The target is a ParB N-terminal domain-containing protein from Gammaproteobacteria.

Target sequence: EHEGSVPTRKLDPACIVPSRWANRHADSFGNADFLRLKQDIEVAGGNVQPIAVRPLPDQAGRYEIVFGHRRHRACSELGLPVLAMVET

Starting binder sequence: SVIEEILRELKSGPEYERTFYRKIRRALEEGDLEEIYRLFLEFLDYSDEVLFFYPFYERLKRAVEAAQ

The two are predicted to dock like this:
Amino acid sequence: EHEGSVPTRKLDPACIVPSRWANRHADSFGNADFLRLKQDIEVAGGNVQPIAVRPLPDQAGRYEIVFGHRRHRACSELGLPVLAMVET
Amino acid sequence: SVIEEILRELKSGPEYERTFYRKIRRALEEGDLEEIYRLFLEFLDYSDEVLFFYPFYERLKRAVEAAQ
Repeated sequence: EHEGSVPTRKLDPACIVPSRWANRHADSFGNADFLRLKQDIEVAGGNVQPIAVRPLPDQAGRYEIVFGHRRHRACSELGLPVLAMVET
Repeated sequence: SVIEEILRELKSGPEYERTFYRKIRRALEEGDLEEIYRLFLEFLDYSDEVLFFYPFYERLKRAVEAAQ
């Protein structure tokens, strides 16, 4: 239904630039909720719910996160490609 | 409005969604559209139903852009 109209791609986590962020990184990656998410991603072999990114206008092949910082971090730590919706 | 539709969905959801419902409702009462947008993006970072909520995100983004 609404799902079938949104294109997704698998991206190398290294091609996705972390947003300018201070407080999210401090409290988002050491708590039980994050560790549970990371475990779910590991079991599934990737993130099931996509993140959203936008292309960086002056850096071809690189992207900035719109939302999904935790999933991006989890995939990066696990060495897995990131399932992402790319905005225009 | 898309904000009222979002609030309806969050209100009927699990506890973490109801937490965002209360935060977004407060921001709406204060007329703070940018805070509503920020809170919804934060919610999407936690959501197990990102694809379901993505059309709401797109509509909200357009509303925020139109207000600028």

All structures and binding outcomes described here are computational predictions, and none has been measured.

In the K61A variant, predicted binding is about as strong as in the template, the best design so far and initially the starting sequence. K61, on the binder's fourth helix, forms a salt bridge with target E87, whereas alanine makes no lasting contact. The bridge appears dispensable, but the replacement brings no gain and is not kept.

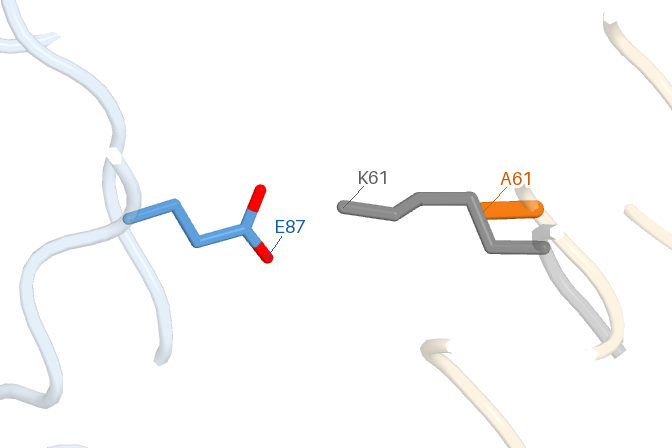
Binder replacement K61A beside target E87, with the old side chain in gray, the new one in orange and target residues in blue. Here and below, any dashes link polar atoms that lie close in one sampled model; the text counts only contacts that most of the models share.

The computed outcome of D45S is strongly negative for binding. From the binder's third helix, D45 hydrogen-bonds to the backbone of target G68, H69 and R70, where a helix begins. With serine, no reliable bound arrangement emerges. Exposed amides at the start of a helix suit a carboxylate, which a shorter, neutral side chain probably cannot stand in for.

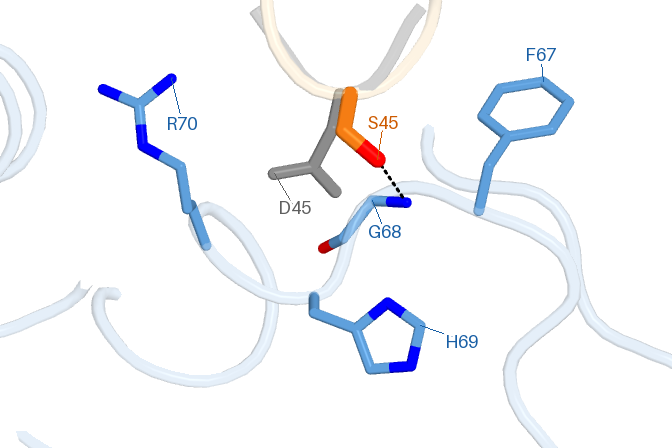
D45S with target F67, G68, H69 and R70.

When the binder is altered by V50T, its modelled grip tightens. V50, in the fourth helix, lies against target Q49, P50 and F67 and makes a backbone hydrogen bond to Q49. Threonine keeps that bond and the F67 contact, adding hydrogen bonds to Q49 and the P50 backbone. Its hydroxyl probably satisfies these polar groups without adding bulk. Nearby, binder L51 gains contacts with target Q49 and M85, while binder D45 shifts from target R70 toward H69. This variant becomes the template.

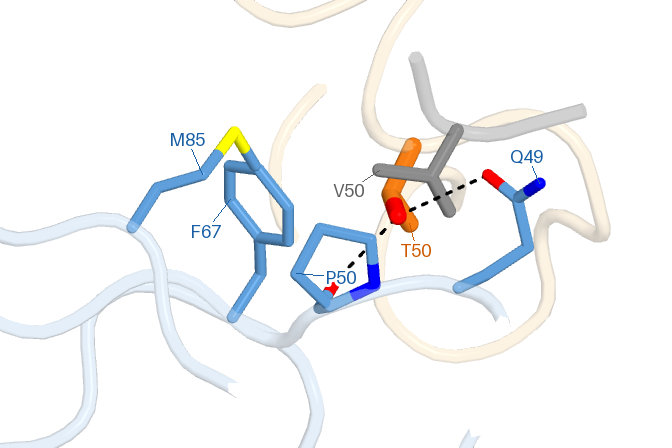
V50T with target Q49, P50, F67 and M85.

Were the binder to take on E49I, the expected result would be a loss of binding. Both side chains at this loop position only graze target Q49. Farther off, binder Y57 gains a hydrogen bond to target R54, while binder K61 nears that same positive charge and stops packing against target E87. These distant shifts do not clearly explain the loss.

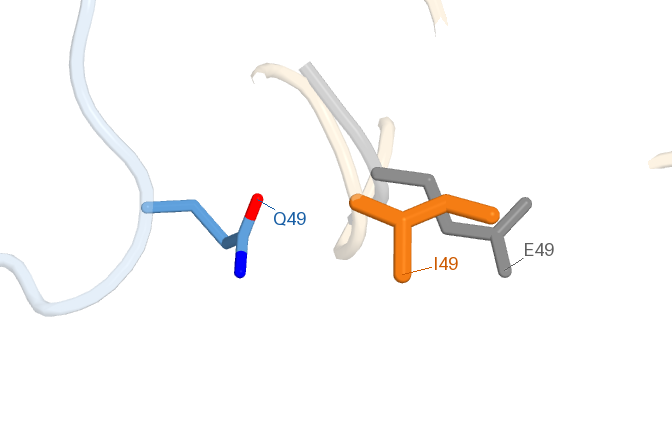
E49I beside target Q49.

Against the template, T50Y is predicted to be much weaker. Tyrosine still hydrogen-bonds to the target backbone and packs against Q49, P50, F67 and R71. However, binder Y46, S47 and L51 lose contacts with target R70, R71 and Q49, respectively. Since valine and threonine both fit here, the large ring probably displaces its neighbours.

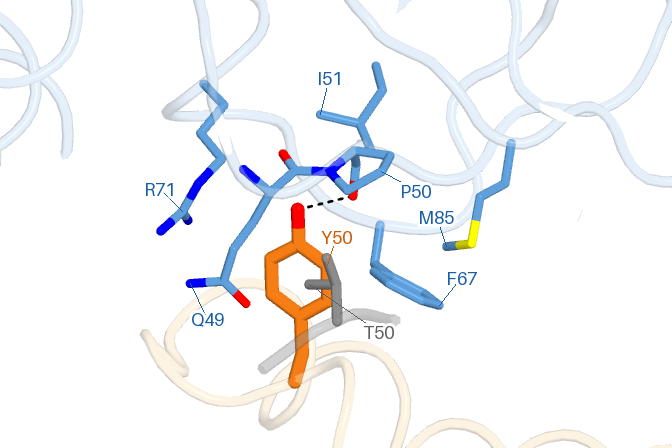
T50Y with target Q49, P50, I51, F67, R71 and M85.

In the R38K variant, the modelled association is about as strong as in the template. Neither residue at this third-helix position engages the target consistently, and the positive charge is conserved. Binder K61 loses its packing against target E87 at no apparent cost. The template is unchanged.

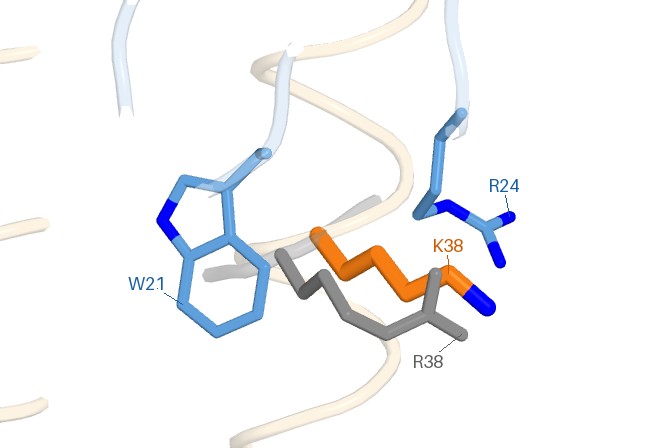
R38K with target W21 and R24.

For Y57N, the computed effect on binding is sharply negative. Y57, in the fourth helix, rests on target V66, F67 and E87 and hydrogen-bonds to E87. The asparagine variant cannot be placed on the target with confidence. Although it can form hydrogen bonds, asparagine lacks the reach and broad nonpolar face that this patch seems to need.

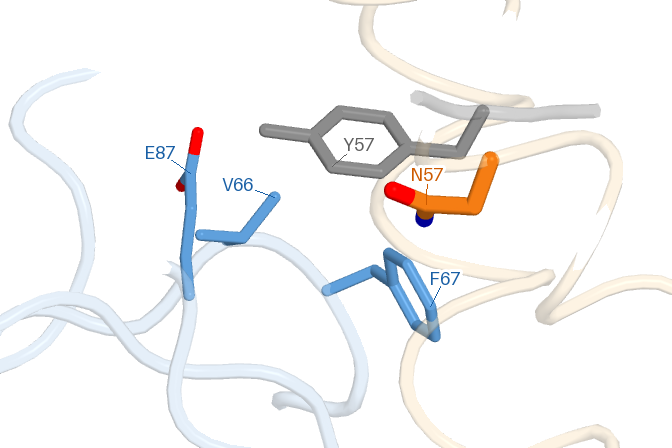
Y57N laid onto the template's pose, with target V66, F67 and E87.

Altering the binder by S47Y greatly loosens its predicted grip. S47, in the loop between the third and fourth helices, makes a backbone hydrogen bond to target R71, whereas tyrosine has no persistent contact. Binder D45 trades packing on target G68 for F67, and binder L51 and Y54 lose target M85 and A52, respectively. The bulky ring may distort the loop that positions both helices.

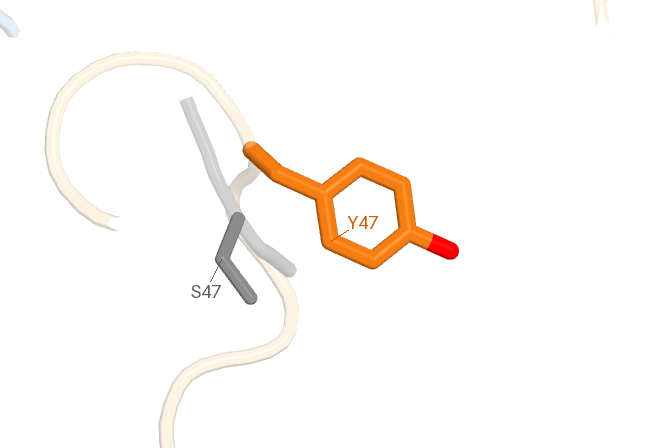
S47Y, with no target residue close enough to be drawn.

With L44R, the binder would be expected to suffer a large loss of binding. L44, in the third helix, packs against target F67, and with arginine no dependable complex is predicted. A long, charged side chain is probably a poor substitute for leucine's compact hydrophobic surface.

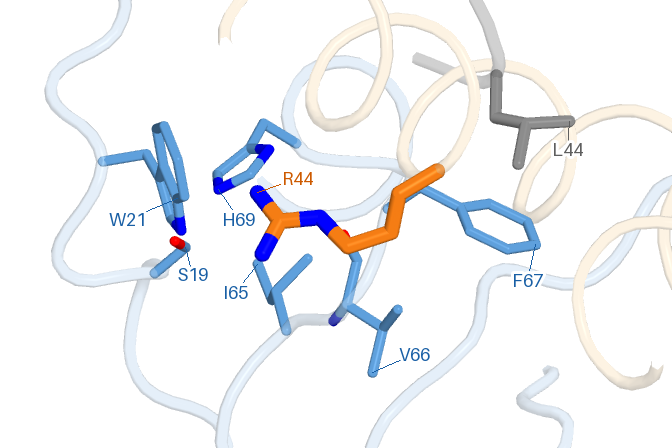
L44R laid onto the template's pose, with target S19, W21, I65, V66, F67 and H69.

E42A and the template are roughly equivalent in the prediction. Neither glutamate nor alanine at this third-helix position holds a contact with the target, and binder L51 merely exchanges target M85 for V6. The replacement is not retained.

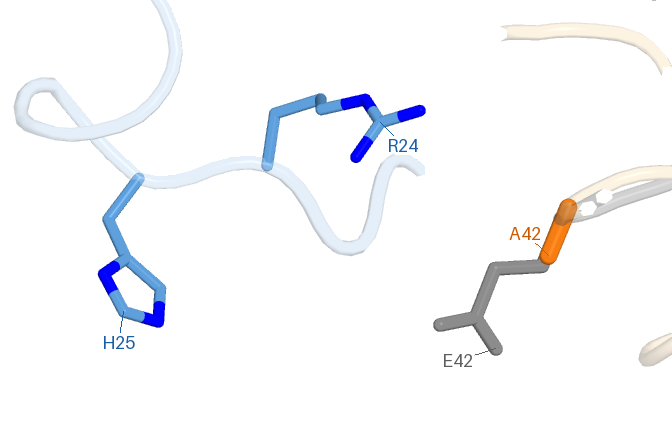
E42A with target R24 and H25.

In the variant combining L41P and Y46S, predicted binding is far weaker than in the template. Both positions lie in the third helix, where L41 brushes target V66 and F67, and Y46 packs on target R70 and hydrogen-bonds to target S28. No credible bound arrangement remains. Proline may disrupt the helix and serine may be too short to reach R70, but this round cannot separate their effects.

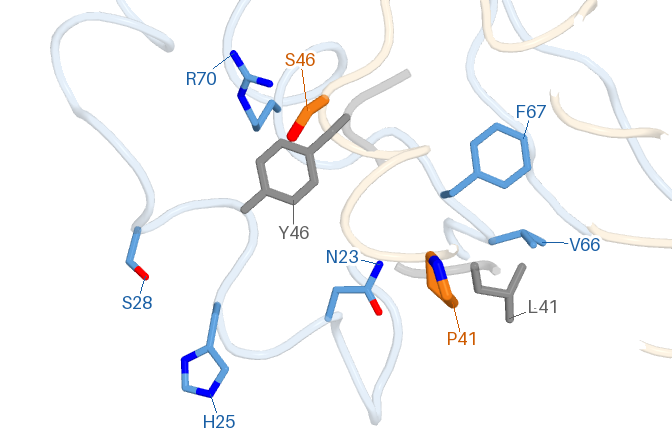
L41P and Y46S with target N23, H25, S28, V66, F67 and R70.

The calculation for L44K comes out heavily negative for binding. Like arginine, lysine replaces the leucine that meets target F67 and leaves the binder without a well-defined placement. The two results together suggest that this contact needs a nonpolar side chain and tolerates positive charge poorly.

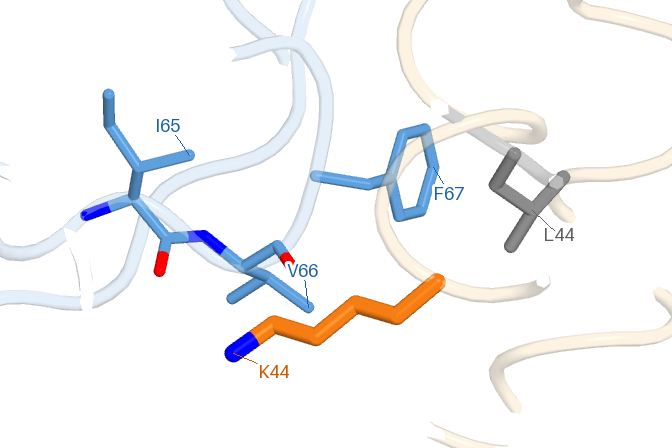
L44K laid onto the template's pose, with target I65, V66 and F67.

When the binder receives Y46E and L51I together, its modelled hold is tightened. E46 gives up tyrosine's hydrogen bond to target S28, but still packs on target R70 and now forms a salt bridge with it. In the fourth helix, I51 stays against target P50, without leucine's M85 contact or backbone bond to Q49. The charge pairing is a plausible source of the gain, although neither replacement is tested alone. Both enter the template.

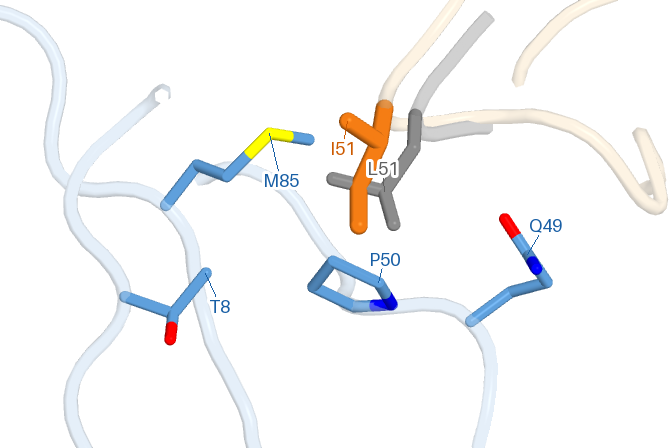
L51I with target T8, Q49, P50 and M85.

Were the binder to adopt Y54E, a severe loss of binding would be expected. Y54, in the fourth helix, covers a hydrophobic patch formed by target V6, A52, F67 and M85. With glutamate, the binder has no convincing position on the target, probably because the ring's packing is lost and a charge faces nonpolar groups.

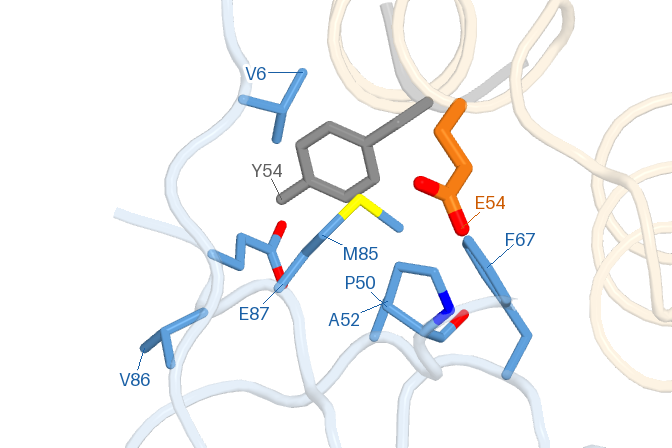
Y54E laid onto the template's pose, with target V6, P50, A52, F67, M85, V86 and E87.

Compared with the template, S47T with Y54W is predicted to be much weaker. T47 preserves the backbone bond to target R71, and W54 touches the same residues as tyrosine. Binder D48, however, loses its backbone bond to target Q49, and binder E46 exchanges packing on target R70 for a backbone bond. Branching in the loop or the larger ring could strain the fit, but the contacts do not settle which.

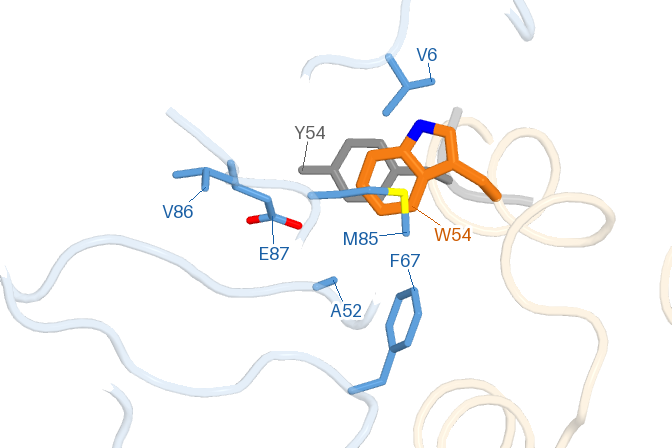
Y54W with target V6, A52, F67, M85, V86 and E87.

In the L41V variant, computed binding is stronger than in the template. Valine, like leucine, only skims target V66 and F67, but binder D45 gains packing on target F67, and binder F52 on target H2. The smaller side chain may let the binder settle more closely, an indirect effect. The replacement is kept.

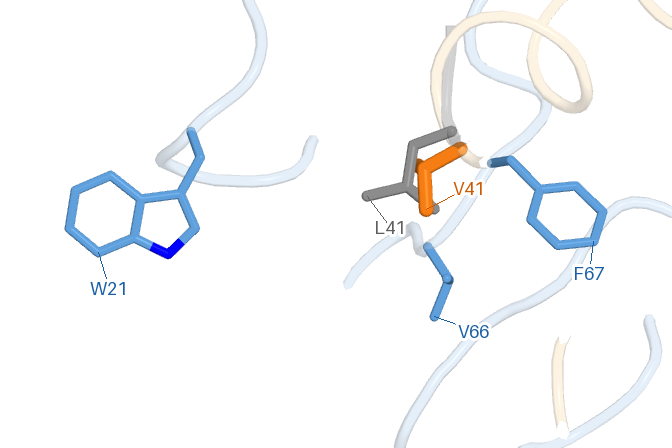
L41V with target W21, V66 and F67.

The best design overall carries L41V, Y46E, V50T and L51I. Its interface is modelled with confidence, and it is predicted to bind far better than the starting design.

Final binder sequence: SVIEEILRELKSGPEYERTFYRKIRRALEEGDLEEIYRLFVEFLDESDETIFFYPFYERLKRAVEAAQ

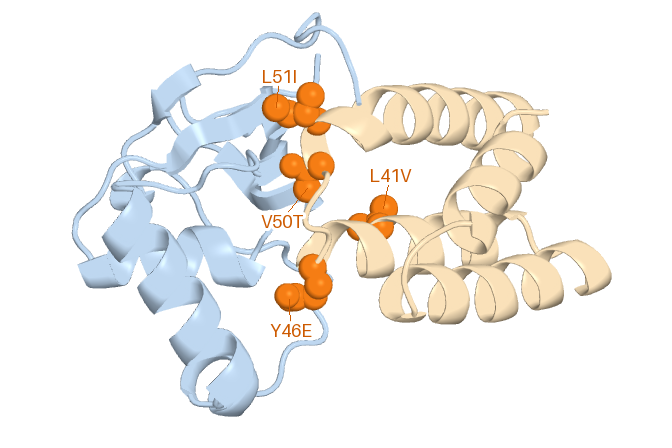
The whole final complex, with the target in pale blue, the binder in pale orange and side chains that differ from the start as orange spheres.

The predictions favor a binder that surrounds target F67 and the adjoining hydrophobic surface, using leucine at 44 and tyrosines at 54 and 57. Beside this core, they favor acidic residues: binder D45 meets the target's G68 and H69 backbone and R24, E46 pairs with target R24 and R70, and D48 with target R71. Position 50 is best served by a small side chain with a hydroxyl for target Q49 and the P50 backbone. Valine suits the rim at 41, serine is the safest choice at 47, and isoleucine at 51 is compatible with packing on target P50. Positions 38, 42 and 61 accept the replacements tried.

The models argue against positive charge at binder position 44, negative charge at 54, shorter side chains at 45 or 57, bulky rings at 47 or 50, and isoleucine at 49. Proline at 41, serine at 46, threonine at 47 and tryptophan at 54 also warrant caution, although each appears only as part of an unfavorable pair.